Client: Which surface of the target, the regulatory protein RecX from Veillonellaceae, does this nanobody cover?

The target sequence: MDYREAYEKALQLLNVRFLSEGELKAKLRRRGVDDDVLKDVVAALEGEHFLDDQRLARDVYRYYARKGQYGHLYIVNRLRRRCLPVPEDVERPDEYALAGNLVKRKFSYRADEARKAARFLQYRGFSPSVIRDVLEDFTVH

The starting nanobody: QVQLQESGGGLVQAGGSLRLSCAASGSIISIYPMTWYRQAPGKQREWVATMFPRGQTRYASSVEGRFTLSRDNAKNTVYLQMNSLKPEDTAVYYCNLLRGAKHYWGQGTQVTVSS

Predicted structure:
Amino acid sequence: MDYREAYEKALQLLNVRFLSEGELKAKLRRRGVDDDVLKDVVAALEGEHFLDDQRLARDVYRYYARKGQYGHLYIVNRLRRRCLPVPEDVERPDEYALAGNLVKRKFSYRADEARKAARFLQYRGFSPSVIRDVLEDFTVH
Amino acid sequence: QVQLQESGGGLVQAGGSLRLSCAASGSIISIYPMTWYRQAPGKQREWVATMFPRGQTRYASSVEGRFTLSRDNAKNTVYLQMNSLKPEDTAVYYCNLLRGAKHYWGQGTQVTVSS
């Protein structure tokens, strides 16, 4: 596949949804595009603003942060799965307030529920220090 | 054949507003990326904003928050609403349609912002 054919295919893929550079490269490699051609197509698309990993990363981060159910580490994992950087210029979730609210809705603050609550928060990507602080309420008498 | 006609340029004082239009013929605008570029005398052409086929928009950092893209698919026309204009926005503004790895350009419309 020559440069023009690869460029046209890339635009077709981007017409379906925004992609990271890494995602687009993977899709074009599966279609037999050589690395030299890939480099040139990616450079052109970046220069024309059809690829913008920093902007896409901010959009994805904000999407998950707005759901109100995830800590920073969850969102970082979602970004990495899409070959995206972690953006520096986004508002991070208030993890203590959010984790506290989630636990309040799902658990009774009994000592025997603390392990389940910890796993629940860990799965949602809350930091270890936040999890520890929220769970202190489970053992207070 | 694809033809693009820009309009709506003119002279305006700083802080003012203009709305640019780009009417297309020979292609449906809603299924291809539509981009505004601008070029000031002696400078390289600069990306301003892109309307993606699915309706999402992206803006250069220098214009974000001040410029807004929209489109009217029935008129096959894309619009650039330019608010809070600054002298540094002075340029010829070009509409671009990208189809089949080919860029189609309009003739440009002059925007002049006086201080």
């Amino acid at each position: 596949m020559d440069y023009r054919e690869a460029y046209e295919k890339a635009l077709q893929l981007l017409n379906v949804r925004f992609l990271s550079e890494g995602e687009l490269k993977a899709k074009l490699r599966r279609r037999g595009v050589d690395d030299d051609v890939l480099k040139d197509v990616v450079a052109a698309l970046e220069g024309e603003h059809f690829l913008d990993d920093q902007r896409l990363a901010r959009d994805v981060y904000r999407y998950y942060a707005r759901k109100g159910q995830y800590g920073h580490l969850y969102i970082v994992n979602r970004l990495r799965r899409r070959c995206l950087p972690v953006p520096e210029d986004v508002e991070r979730p208030d993890e203590y307030a959010l984790a506290g609210n989630l636990v309040k809705r799902k658990f009774s603050y009994r000592a025997d529920e603390a392990r389940k609550a910890a796993r629940f928060l860990q799965y949602r990507g809350f930091s270890p220090s936040v999890i520890r602080d929220v769970l202190e309420d489970f053992t207070v008498h | 054949q694809v033809q693009l006609q820009e309009s709506g340029g003119g002279l305006v004082q700083a802080g003012g507003s203009l709305r640019l239009s780009c009417a297309a013929s020979g292609s449906i605008i809603s299924i291809y990326p539509m981009t505004w570029y601008r070029q000031a005398p002696g400078k390289q052409r600069e990306w301003v904003a892109t309307m993606f086929p699915r309706g999402q928009t992206r803006y250069a950092s220098s214009v974000e928050g001040r410029f807004t893209l929209s489109r009217d698919n029935a008129k096959n026309t894309v619009y650039l609403q330019m608010n809070s204009l600054k002298p540094e926005d002075t340029a010829v503004y070009y509409c671009n349609l990208l189809r089949g790895a080919k860029h189609y350009w309009g003739q440009g419309t002059q925007v002049t912002v006086s201080s």

Consultant: It covers a patch of helices and loops, where the target's Tyr7, Leu11, Phe18 and Phe50 offer hydrophobic surface alongside its polar Asn15, Glu48 and Arg55. All three of the binder's CDR loops take part, as does some framework. Numbering runs sequentially along each chain, without an antibody scheme. The structures and binding effects discussed here are all computed, and none is measured.

Client: What does Arg54Tyr do in the binder's CDR2?

Consultant: Predicted affinity falls. The arginine rests against the target's Val16, while tyrosine reaches its Asn15 and Phe18 as well. That wider contact doesn't explain the loss. The starting design remains the incumbent, the best so far, on which each mutant is built and against which it is judged.

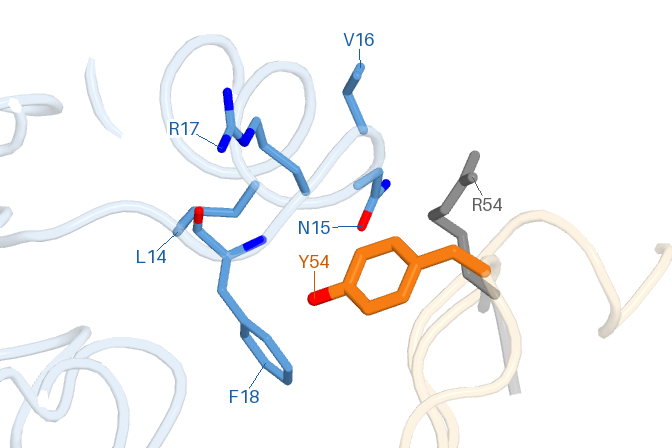
Arg54Tyr, with the old side chain gray, the new one orange and target residues, including Asn15, Val16 and Phe18, blue. In every panel, a dashed line is a polar contact in that particular model; the description keeps to bonds found in a majority of the models.

Client: And Ile29Phe in CDR1 with Pro53Gly in CDR2?

Consultant: This mutant is predicted to bind more weakly. In the incumbent, Ile29 has no lasting contact and Pro53 lies against the target's Asn15. The mutant cannot be placed reliably, so its contacts are unknown, though glycine may loosen a loop that proline stiffens.

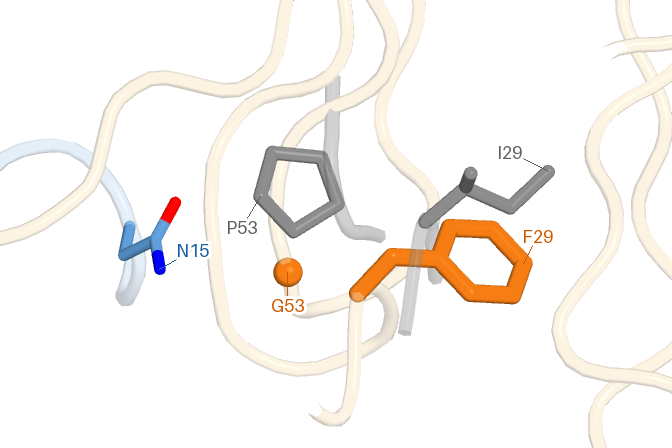
Pro53Gly and Ile29Phe, shown with the target's Asn15.

Client: What about Pro53Ile with Arg58Asn, both in CDR2?

Consultant: That gives a large predicted loss. It replaces the proline beside the target's Asn15 and the arginine lying against the target's Phe18 and Arg55. No dependable binding arrangement emerges, and either change could be responsible.

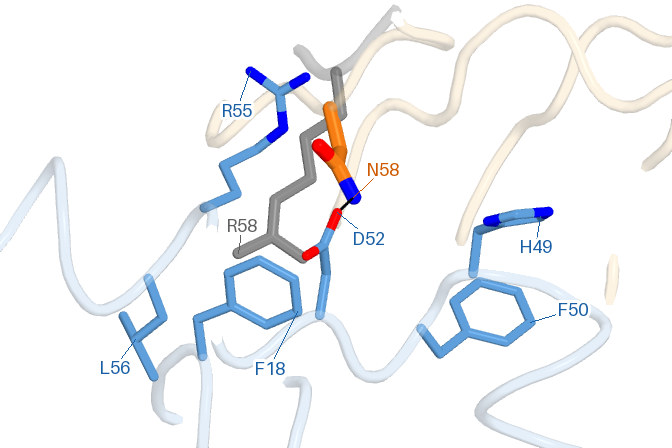
Arg58Asn, with target residues including Phe18, Phe50 and Arg55.

Client: How does Phe52Asn in CDR2 fare with Leu98Pro in CDR3?

Consultant: The modelled interaction gets weaker, and the binder sits differently. Phe52 meets the target's Phe18 and Phe50, whereas asparagine meets its Leu11 and Phe50. The binder's Leu98 covers the target's Tyr7, Leu11 and Phe50, but proline keeps no consistent contact. Reduced hydrophobic burial is a plausible cause.

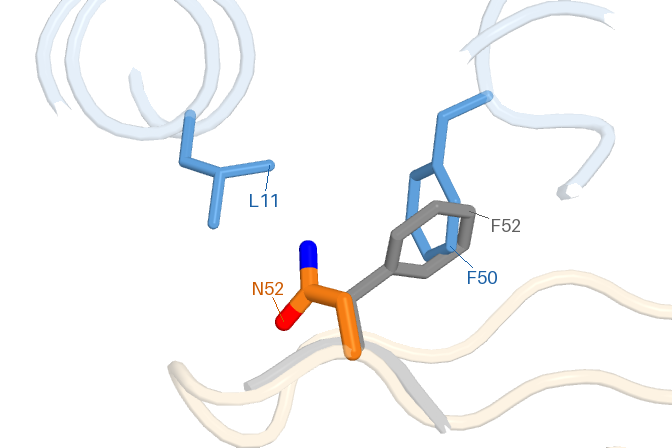
Phe52Asn by the target's Leu11 and Phe50, with the old binder laid onto the new pose.

Client: Suppose CDR2 takes Arg54Lys and Arg58Gly?

Consultant: Predicted affinity is lower. Lys54 trades the target's Val16 for packing and a backbone hydrogen bond with its Asn15, while Gly58 only grazes the target's Phe18. The binder's Thr50 and Phe52 pick up the target's Phe50 and Leu14, respectively. The binder's Tyr59 loses its backbone hydrogen bond to the target's Arg55, and its Glu64 shifts a salt bridge from that residue to the target's Arg62. Uncovering Phe18 may outweigh the additions.

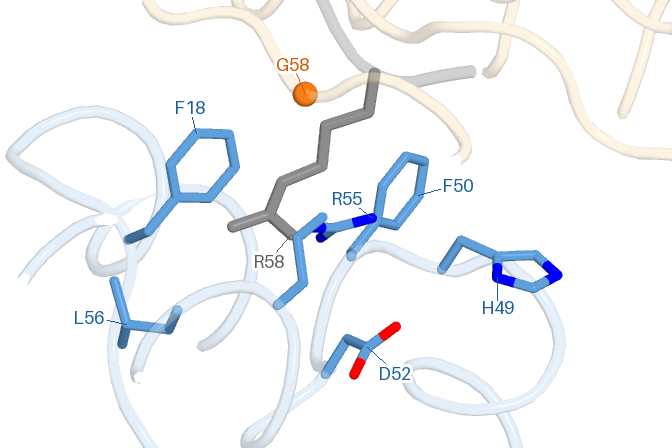
Arg58Gly, with the target's Phe18, Phe50, Arg55 and their neighbours.

Client: What follows from Ile31Arg in CDR1 and Gly100Phe in CDR3?

Consultant: Predicted affinity falls sharply. Ile31 only brushes the target's Asn15, and Gly100 the target's Glu8. Such light contacts don't account for the drop, and the mutant's position is too uncertain to show new ones.

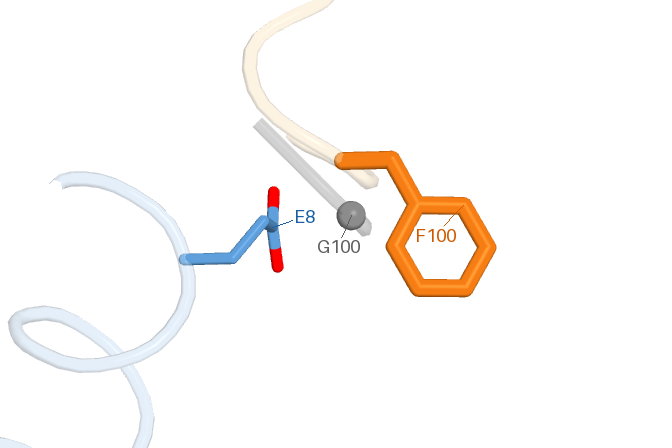
Gly100Phe, shown with the target's Glu8.

Client: And Pro33Thr in CDR1 with Ala101Glu in CDR3?

Consultant: The mutant is predicted to bind far more weakly, with no trustworthy placement. The incumbent's Pro33 and Ala101 sit against the target's Phe50 and Tyr7, respectively. Those rings probably suit compact nonpolar partners better than a hydroxyl or a charge.

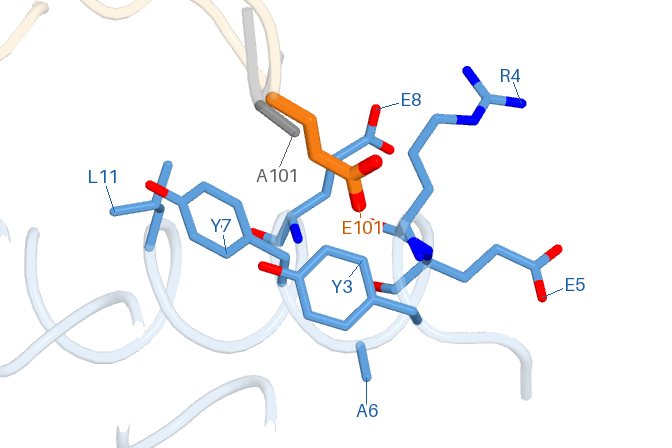
Ala101Glu laid onto the earlier design's pose, with target residues including Arg4, Tyr7 and Glu8.

Client: What do Gly100Tyr and His103Tyr do in CDR3?

Consultant: They bring a steep predicted loss. His103 hydrogen bonds to the target's Glu48, and Gly100 skims the target's Glu8. The tyrosines' contacts are unresolved, but their bulk could crowd the loop or disrupt that bond.

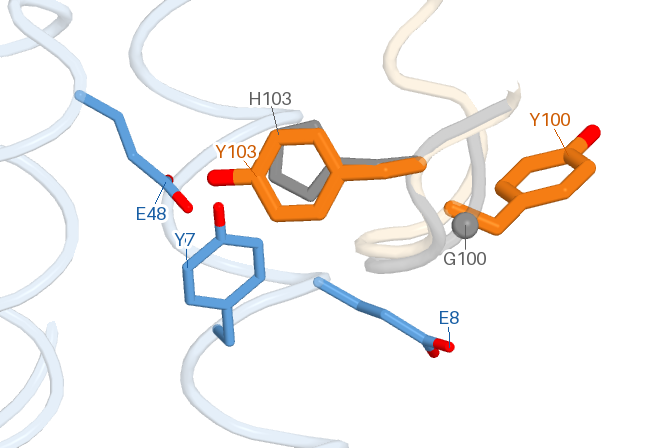
His103Tyr and Gly100Tyr laid onto the earlier pose, with the target's Tyr7, Glu8 and Glu48.

Client: How about Thr50Trp and Phe52Glu in CDR2?

Consultant: The modelled interaction gets much weaker. The binder's Thr50 just reaches the target's Phe50, and its Phe52 lies against that ring and the target's Phe18. No credible complex is found, perhaps because tryptophan lacks room or glutamate puts a charge against hydrophobic surface.

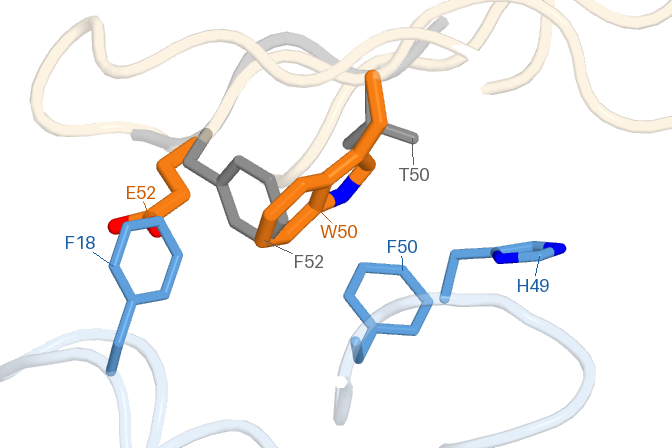
Phe52Glu and Thr50Trp overlaid on the earlier pose, with the target's Phe18, His49 and Phe50.

Client: And Ile31Asp with Phe52His?

Consultant: Predicted affinity is much lower. Ile31's faint touch on the target's Asn15 and Phe52's aromatic packing have no clear counterparts, since the mutant's orientation is uncertain. Both replacements are more polar, which may make them costlier to bury.

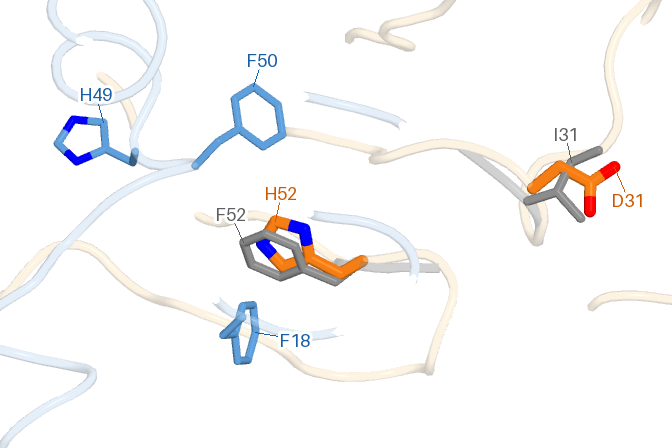
Phe52His and Ile31Asp overlaid on the earlier pose, with the target's Phe18, His49 and Phe50.

Client: What happens with Pro53His and Gln56Val in CDR2?

Consultant: Predicted affinity falls a long way. Pro53 meets the target's Asn15 and Gln56 the target's Phe18, but their replacements cannot be located with confidence. Every mutant lacking this proline fares worse, suggesting a role in loop shape, although it is never changed alone.

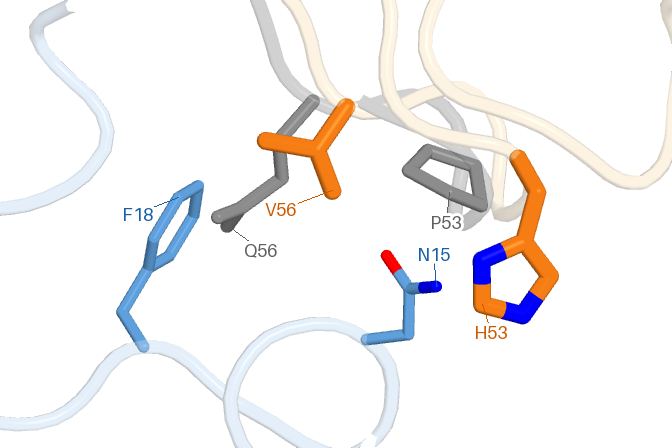
Pro53His and Gln56Val, with the target's Asn15 and Phe18.

Client: What about Arg54Asn with Arg58Phe?

Consultant: Predicted affinity rises, and this mutant becomes the incumbent. Asn54 leaves the target's Val16 to nestle against its Asn15, with hydrogen bonds involving each residue's backbone. Phe58 still covers the target's Phe18 and Arg55, but no longer puts a positive charge beside that arginine.

The binder's Thr50 gains the target's Phe50, and its Phe52 gains the target's Leu14 and Asn15, while its Tyr59 and Glu64 lose their bonds to the target's Arg55. Much of this also happens with Arg54Lys and Arg58Gly, so the likelier advantages are the added hydrogen bonding and charge relief without lost packing. Neither change can take sole credit.

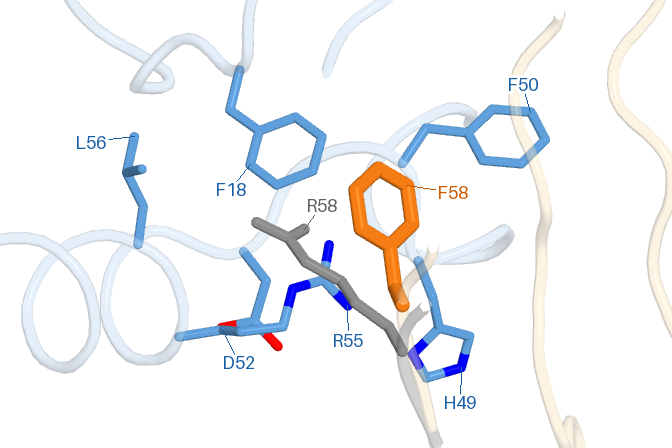
Arg58Phe, with target residues including Phe18, Phe50 and Arg55.

Client: How do Gly100Ser and Ala101Gly affect that design?

Consultant: It is predicted to bind much more weakly, so neither is kept. Gly100 grazes the target's Arg4 and Glu8, and serine only the latter. Gly101 makes a backbone hydrogen bond to the target's Glu8 but gives up alanine's contact with its Tyr7. The missing methyl group or altered loop flexibility may be the cost.

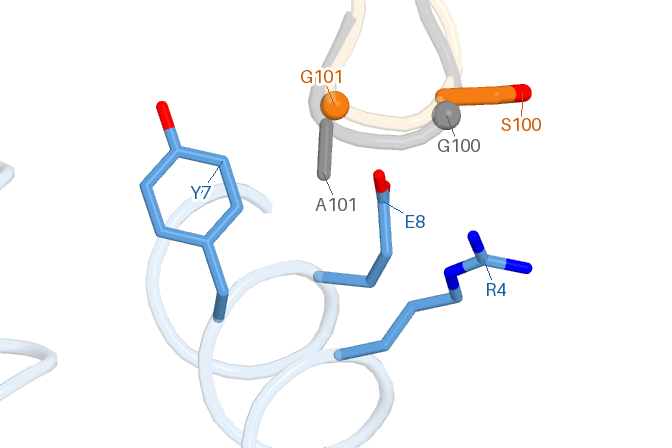
Ala101Gly and Gly100Ser, with the target's Arg4, Tyr7 and Glu8.

Client: And Leu98Val alone?

Consultant: That is a predicted gain, and it joins the incumbent. Valine keeps leucine's contacts with the target's Tyr7 and Phe50 but releases its Leu11, which the binder's Pro33 now meets. A shorter hydrophobic side chain may let the loops settle more snugly.

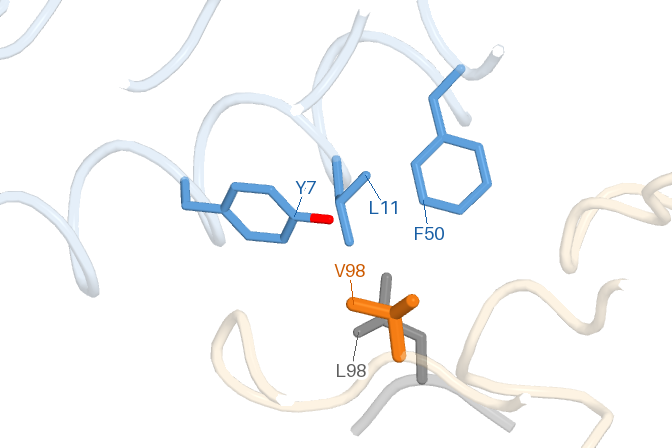
Leu98Val, with the target's Tyr7, Leu11 and Phe50.

Client: What comes of Phe58Asp with His103Asn?

Consultant: Predicted affinity is far lower, and the incumbent stands. The changes remove the ring against the target's Phe18 and Arg55, and the histidine that touches and hydrogen bonds to its Glu48. New contacts are uncertain. Aspartate might be expected to attract Arg55, but any such benefit seems insufficient here.

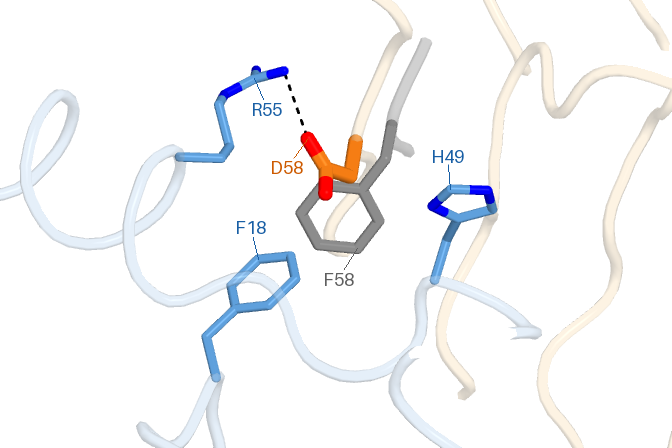
Phe58Asp, with the target's Phe18, His49 and Arg55.

Client: And Phe52Met with Gln56Asn?

Consultant: The modelled interaction gets stronger, and both are kept. Met52 retains the target's Leu14, Asn15 and Phe50, dropping phenylalanine's contacts with its Leu11 and Phe18. Asn56 lies against the target's Phe18 just as glutamine does, and the binder's Phe58 now also reaches the target's Phe50. Flexible, nonpolar methionine may ease the fit, though the two changes cannot be separated.

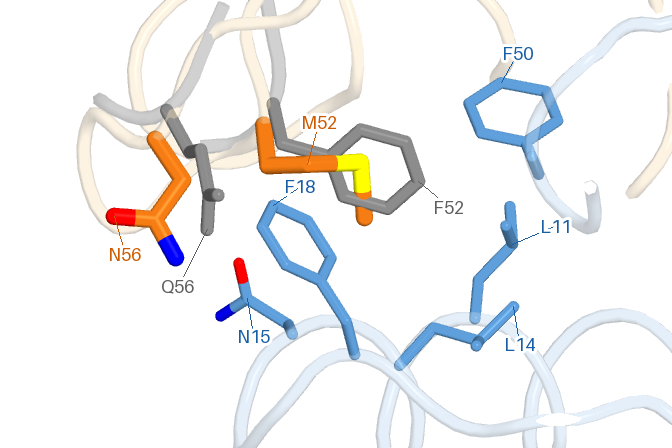
Phe52Met and Gln56Asn, with the target's Leu11, Leu14, Asn15, Phe18 and Phe50.

Client: Which design comes out best overall?

Consultant: The one carrying Phe52Met, Arg54Asn, Gln56Asn, Arg58Phe and Leu98Val. It is predicted to bind far more tightly than the start, with a confidently modelled interface.

Its sequence: QVQLQESGGGLVQAGGSLRLSCAASGSIISIYPMTWYRQAPGKQREWVATMMPNGNTFYASSVEGRFTLSRDNAKNTVYLQMNSLKPEDTAVYYCNLVRGAKHYWGQGTQVTVSS

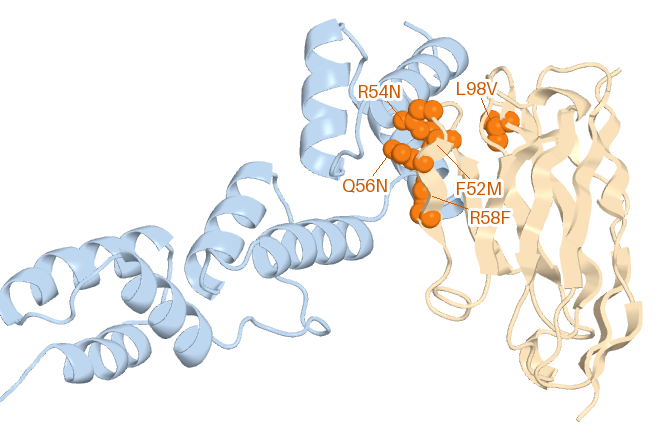
The whole final complex, with the target pale blue, the binder pale orange and side chains that differ from the start as orange spheres.

Client: So what does this target want from a binder?

Consultant: The predictions favor largely nonpolar cover for the target's Phe50, supplied by the binder's Pro33, Thr50, Met52, Phe58 and Val98. Binder position 52 suits a hydrophobic side chain, 58 an uncharged ring against the target's Phe18 and Arg55, and 98 a compact branched one beside the target's Tyr7.

Around that core, they favor the binder's Pro53 and hydrogen-bonding Asn54 at the target's Asn15, its Asn56 at the target's Phe18, and its Trp47 at the target's His49. In CDR3, small Gly100 and Ala101 fit by the target's Arg4 and Tyr7, while His103 bonds to the target's Glu48.

They disfavor tyrosine at binder position 54. More tentatively, because these changes come in pairs, they argue against polar residues at 52, small or charged ones at 58, bulk at 50 or 100, proline at 98, and replacing Pro33, Pro53, Ala101 or His103.